The starting design is a 116-residue nanobody (VHH) that sits against the strands and neighbouring loops of a bacterial DUF493 domain-containing protein. All structures and binding changes described here are computational predictions, not laboratory measurements.

Target sequence: MEETENKLHLEYPCAWIYKIIGTDEDEMRMAIDEIIQDRNCLVTFSRSSRNNSYRCLNVEVIVESESHRQTLYELLKAHRAIKIIL

Starting nanobody: QVQLQESGGGLVQPGGSLRLSCAASGDISNIASWGWYRQSPGKQRELVATIGVLGLILHVYSVKGRFTISRENAKNAWYLQMNSLKPEDTGVYYCHAQFEGGSSSWGQGTQVTVSS

Predicted structure:
Amino acid sequence: MEETENKLHLEYPCAWIYKIIGTDEDEMRMAIDEIIQDRNCLVTFSRSSRNNSYRCLNVEVIVESESHRQTLYELLKAHRAIKIIL
Amino acid sequence: QVQLQESGGGLVQPGGSLRLSCAASGDISNIASWGWYRQSPGKQRELVATIGVLGLILHVYSVKGRFTISRENAKNAWYLQMNSLKPEDTGVYYCHAQFEGGSSSWGQGTQVTVSS
Repeated sequence: MEETENKLHLEYPCAWIYKIIGTDEDEMRMAIDEIIQDRNCLVTFSRSSRNNSYRCLNVEVIVESESHRQTLYELLKAHRAIKIIL
Repeated sequence: QVQLQESGGGLVQPGGSLRLSCAASGDISNIASWGWYRQSPGKQRELVATIGVLGLILHVYSVKGRFTISRENAKNAWYLQMNSLKPEDTGVYYCHAQFEGGSSSWGQGTQVTVSS
């Protein structure tokens, strides 16, 4: 059985991007600082939703392992300033 | 399909320099990061340096200050400038492209040998 094309494997450490959506960019940036703690990362504004109700930020960060990547995902997902993580 | 081709490896004396190049062909859309890895005999393959799509750069501690990763978007290429080479830098160097979906592509590897 050949399933290798559907298996995804990341080589760690690597640069990874989380795309987060919230309603207050300043609070979202504070959440990123709190969770990432000025570790090796970059944050850029991506876009606003229609009617400027939401902000989308791209957070590029070096992830050290699958566990680290998943932990950051879960911390971002759970933070009150972050409504959606893509 | 993306195909990666390394060049620039070889034999060099301690203290010398080499510049590795990786050229990508095929569908290069959706690459999230570009990197260089190496594998020494009897050891697992390890990261040397990586650069992300937003420009975030990491060099591992053992090469920091001596090696520099860079990227040329217009040529679909990235590079590893290796200065002040040491015998422990000997190994096979692979270029690597990480895609957003979690798949990746590897070059075939180029030998770097640092020996008197």

Numbering runs sequentially along each chain and follows no antibody scheme. In the binder's CDR2, V53, L54, G55 and L56 make backbone hydrogen bonds to target E60, a strand residue, while binder L47 and L58 rest on target P13. Target E11, in a loop, meets binder Y37, H96 and W106 and forms a salt bridge with binder R45, and binder Q98 lies against target L10. Each mutation is made in the parent sequence, meaning the best binder so far.

The first design carries S103->N in CDR3, where the serine has no consistent contact with the target. The variant and the parent sequence are predicted to bind about equally, so the mutation is not kept. The asparagine finds no steady partner either, which probably explains the indifference.

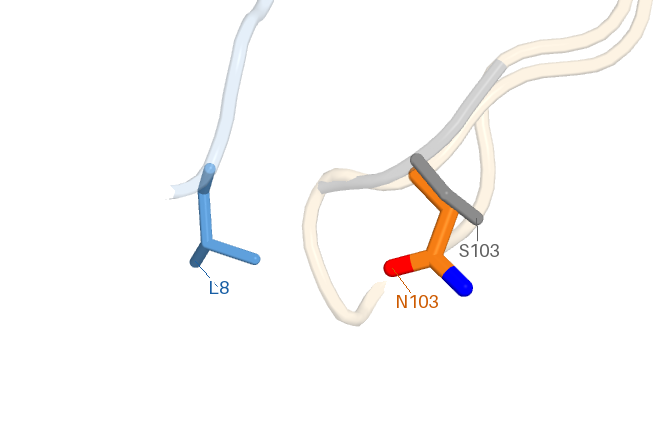
S103->N is shown near target L8, with the old side chain in gray, the new one in orange and the target residue in blue. Here and below, any dashes link polar atoms that lie close in one sampled model; the text goes by what most predictions agree on, which may be fewer bonds.

G55->N replaces a CDR2 glycine whose backbone hydrogen-bonds to target E60. Modelling suggests unchanged binding, and glycine stays. The asparagine only brushes target L42 and E60, without that bond, while binder A32 gains contact with target W16. The bond may be dispensable, or the new contact may offset its loss.

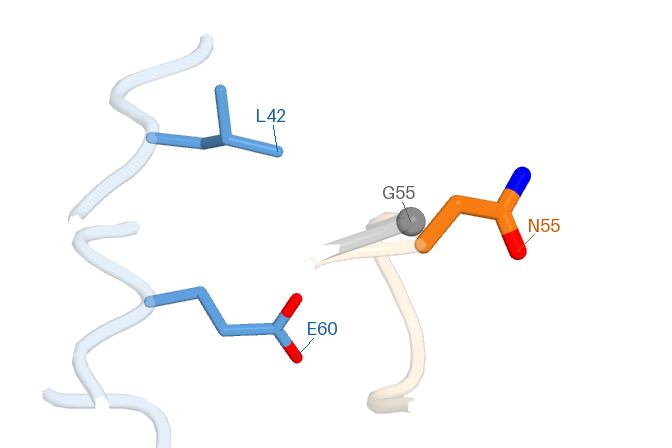
G55->N is shown with target L42 and E60.

F99->Y adds a hydroxyl to a CDR3 ring that grazes target W16. The prediction is no change in binding, and the parent sequence stands. The tyrosine holds no steady contact, and binder Y37 stops packing against target E11, suggesting that neither lost contact contributes much.

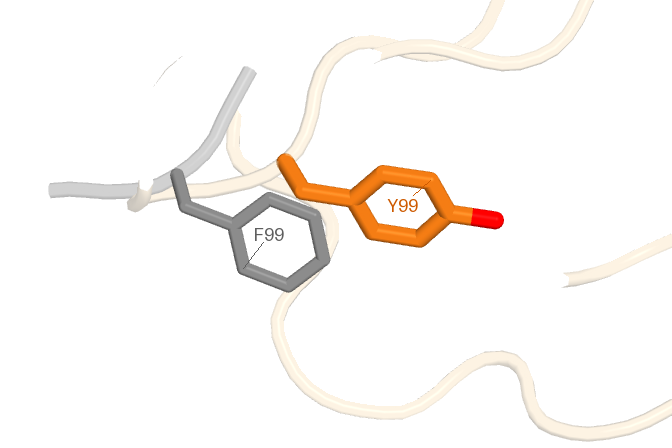
F99->Y is shown with no target residue close enough to draw.

G52->Y puts a large ring on a CDR2 glycine that lightly touches target A15 and E60. If tested, this design is expected to fall far behind the parent sequence, and it is discarded. No reliable bound arrangement emerges. A plausible reason is that the ring cannot fit where CDR2 closely approaches the target's strands.

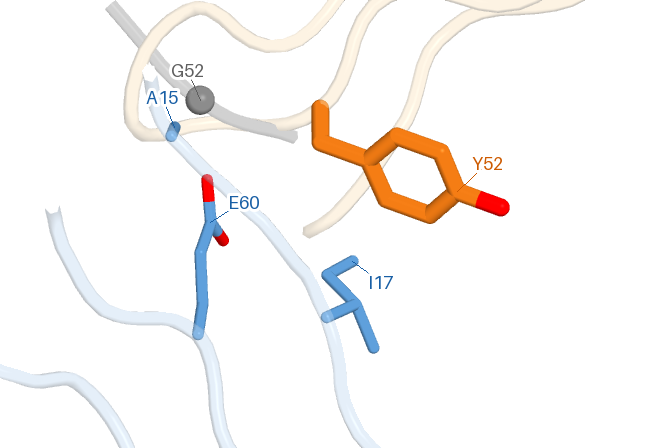
G52->Y is shown with target A15, I17 and E60.

L56->K changes a CDR2 leucine that lies against target N40, C41, L42, E60, V61 and I62 and bonds to E60 through the backbone. Predicted binding worsens, so leucine is retained. The variant cannot be placed on the target with confidence. Lysine probably suits this largely nonpolar patch poorly, since burying its charge means giving up favorable contact with water.

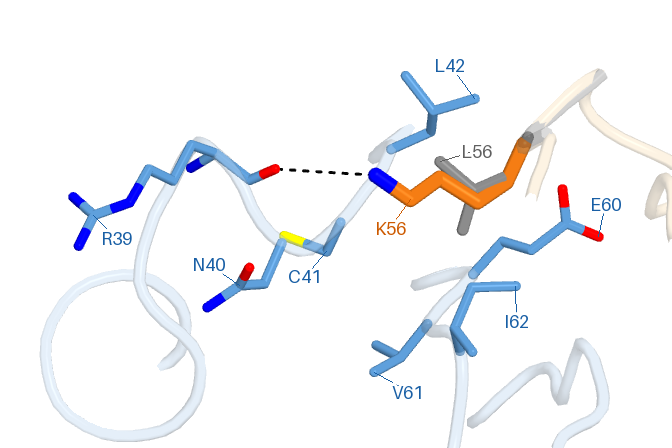
L56->K is shown with target R39, N40, C41, L42, E60, V61 and I62.

G101->F enlarges a CDR3 glycine in slight contact with target L8. Set against the parent sequence, the variant is computed to bind about the same and is not adopted. Phenylalanine also merely skims that leucine, so its extra nonpolar surface appears to go unused.

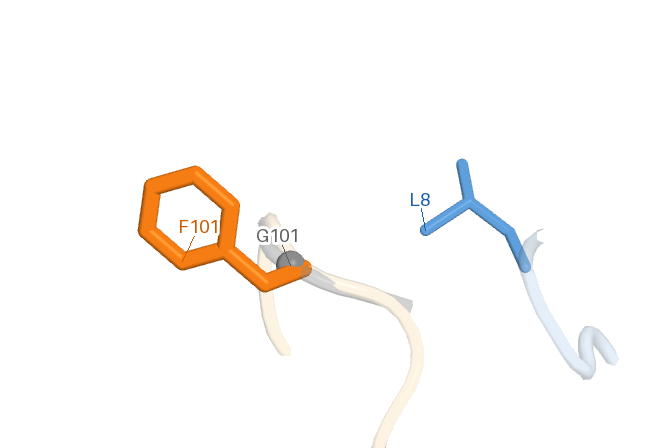
G101->F is shown with target L8.

A32->I extends a CDR1 alanine that just reaches target E60. The calculation points to unchanged binding, and alanine remains. The isoleucine settles against target W16 and I17, but binder L58 loses its packing on target P13. The gain on one side of the interface may cancel the loss on the other.

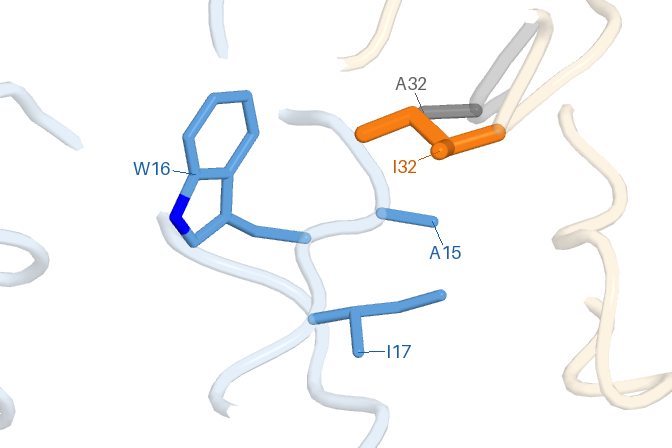
A32->I is shown with target A15, W16 and I17.

L58->D substitutes an acid for the CDR2 leucine resting on target P13 and I62. The modelled result is no change in binding, and the mutation is dropped. Aspartate keeps the contact with target I62 but not P13, and binder A32 picks up target W16. The leucine's contact with the proline therefore seems replaceable.

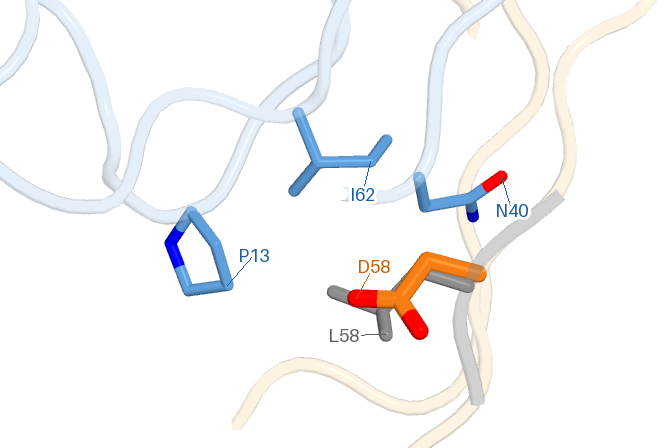
L58->D is shown with target P13, N40 and I62.

G101->V gives a branched side chain to the CDR3 glycine that grazes target L8. In a test, it is expected to come out level with the parent sequence, which stays in place. Valine touches the leucine just as lightly. Together with the phenylalanine result, this suggests a tolerant position at the rim of the interface.

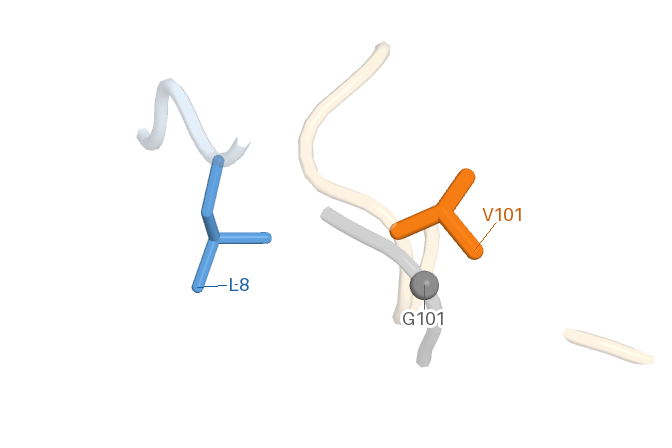
G101->V is shown with target L8.

S103->Y places an aromatic ring at the CDR3 serine that lacks a stable target partner. Predicted binding holds steady, and serine is kept. Despite its longer reach, tyrosine makes no lasting contact, just as asparagine makes none, so this position probably faces solvent.

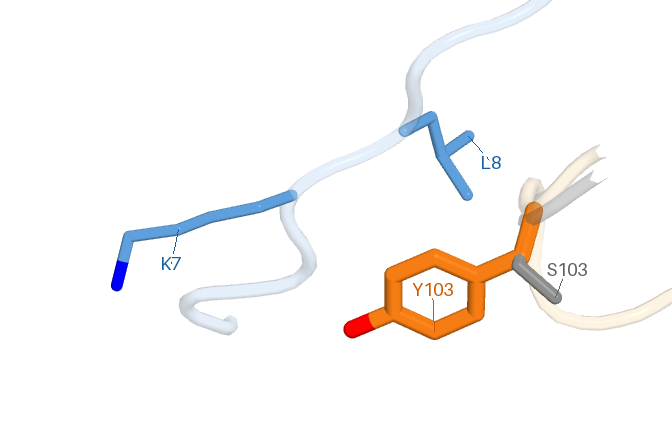
S103->Y is shown with target K7 and L8.

S33->W replaces a small CDR1 residue in marginal contact with target A15. Compared with the parent sequence, the variant is predicted to bind more weakly and is set aside. Its placement is too uncertain for contacts to be assigned. The indole may simply be too bulky for the space beside the target strand.

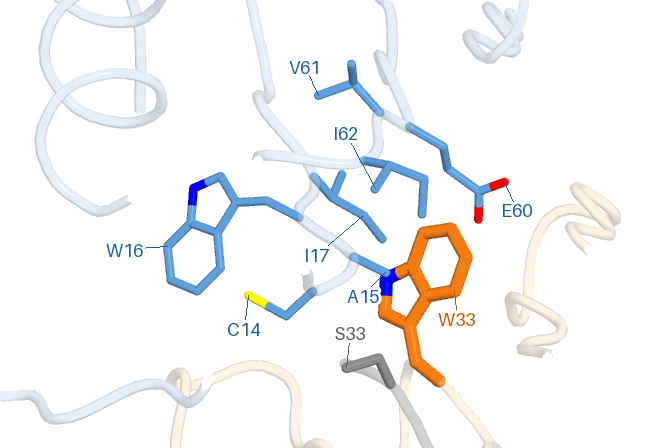
S33->W is shown with target C14, A15, W16, I17, E60, V61 and I62.

G55->R introduces a positive charge at the CDR2 glycine that bonds through its backbone to target E60. Modelling indicates unchanged binding, so the parent sequence carries on. The backbone bond survives, but no salt bridge to the glutamate appears, and binder Y37 loses its packing on target E11. As with asparagine, the side chain seems to add little.

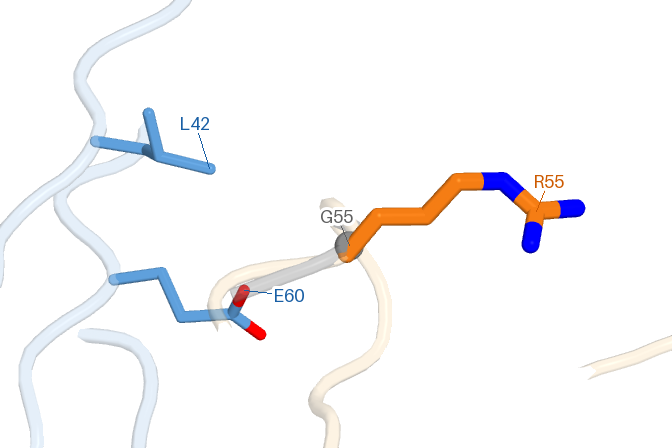
G55->R is shown with target L42 and E60.

L58->Y exchanges the CDR2 leucine on target P13 and I62 for an aromatic residue. The prediction is a better binder, and this design becomes the parent sequence. Tyrosine keeps target I62 and trades P13 for N40. Its longer, polar-tipped ring may cover this mixed surface more fully than either leucine or aspartate can.

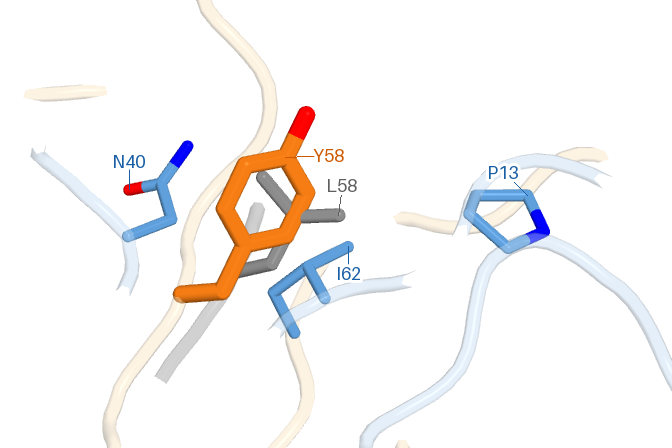
L58->Y is shown with target P13, N40 and I62.

G102->A adds a methyl group to a CDR3 glycine that skims target L8, H9 and L10. If tested, it is expected to match the parent sequence, and it is not carried forward. Alanine sits more firmly against target L8 and L10, but binder Q98 gives up its own contact with L10. One contact apparently substitutes for another.

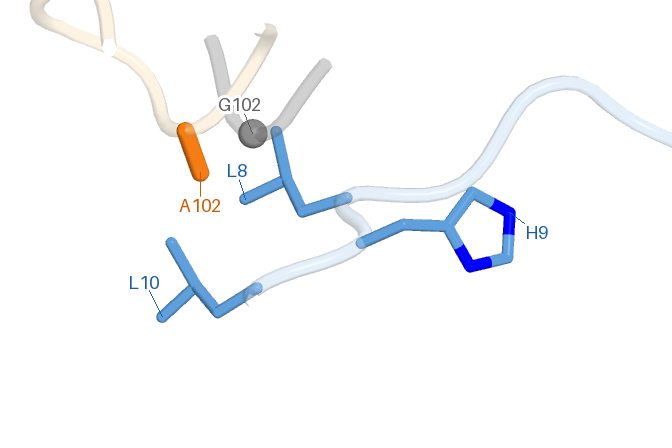
G102->A is shown with target L8, H9 and L10.

G52->R brings a long, charged side chain to the CDR2 glycine lying just against target A15 and E60. Computed binding worsens greatly, and glycine stays. As with tyrosine, no dependable complex is obtained. That two chemically different large residues both do so badly suggests a lack of room, or a need for glycine's backbone flexibility.

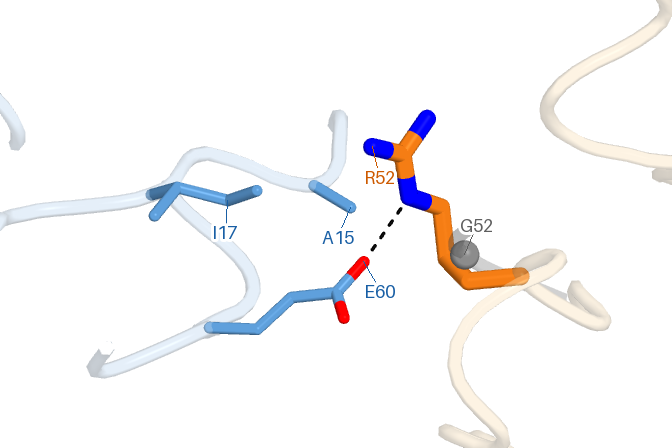
G52->R is shown with target A15, I17 and E60.

S33->N gives an amide to the CDR1 position where serine faintly contacts target A15. Relative to the parent sequence, the variant is predicted to bind more tightly, and the mutation is carried forward with L58->Y. Asparagine hydrogen-bonds to the backbone of target A15, probably because it reaches farther than serine without the bulk of tryptophan. Nearby shifts may also matter: binder A32, V53 and Y58 gain packing on target W16, I17 and P13, respectively, while binder Y37 loses target E11 and binder Y58 loses target N40.

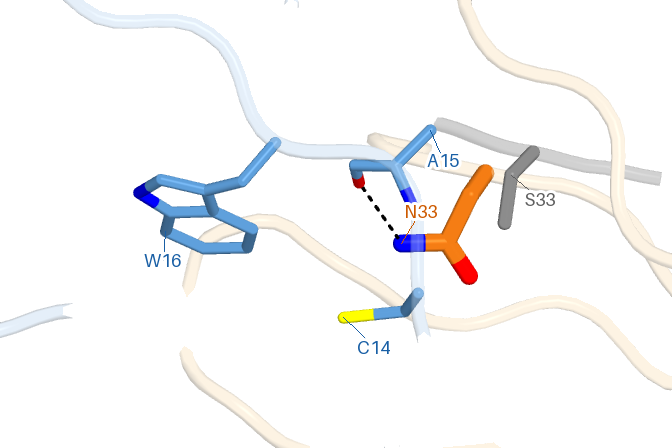
S33->N is shown with target C14, A15 and W16.

T50->L replaces a CDR2 threonine in loose contact with target P13, C14 and A15. Modelling suggests better binding, and the mutation joins the parent sequence. Leucine packs against target C14, although the contacts of binder A32 with target W16 and binder Y58 with target P13 disappear. The larger nonpolar side chain likely fills space that threonine leaves open.

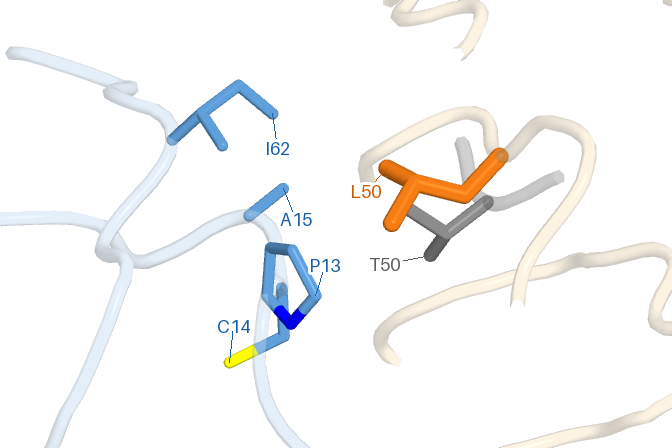
T50->L is shown with target P13, C14, A15 and I62.

The best design overall is S33->N + T50->L + L58->Y. It is predicted to bind far better than the starting nanobody, with moderate confidence in the modelled interface.

Final nanobody: QVQLQESGGGLVQPGGSLRLSCAASGDISNIANWGWYRQSPGKQRELVALIGVLGLIYHVYSVKGRFTISRENAKNAWYLQMNSLKPEDTGVYYCHAQFEGGSSSWGQGTQVTVSS

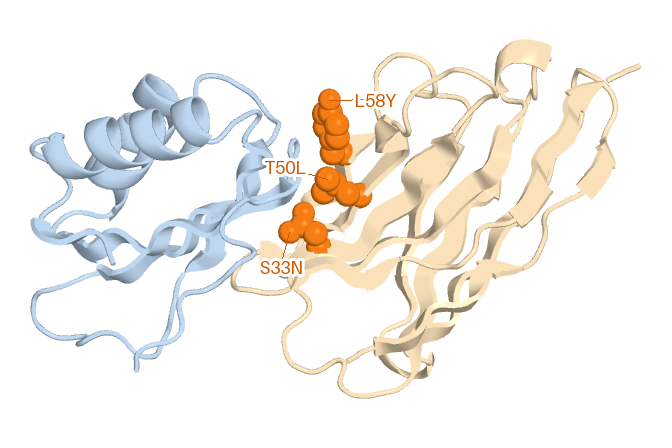
The whole final complex is shown with the target in pale blue, the binder in pale orange and the side chains that differ from the start as orange spheres.

For this target, the predictions favor an interface centred on CDR2, with binder residues 53 to 56 making backbone hydrogen bonds to target E60. Nonpolar side chains flank these bonds: binder L54 covers target I17 and N58, and binder L56 covers the patch around target L42, V61 and I62. Around this core, the preferred residues turn light contacts into firmer ones or extend their reach. They are a modest polar side chain at binder position 33 (asparagine, to the backbone of target A15), an aliphatic one at 50 (leucine, on target C14) and an aromatic one at 58 (tyrosine, on target N40 and I62). Binder L47, H96, Q98 and W106 hold the target loop at L10, E11 and P13, although these positions, like binder L54, are never varied.

The predictions argue against large residues in place of binder G52, tryptophan at position 33 and lysine at position 56. The substitutions tried at binder positions 32, 55, 99, 101, 102 and 103 bring no predicted benefit, even where they add packing, so a new contact is best judged by its effect on the whole interface.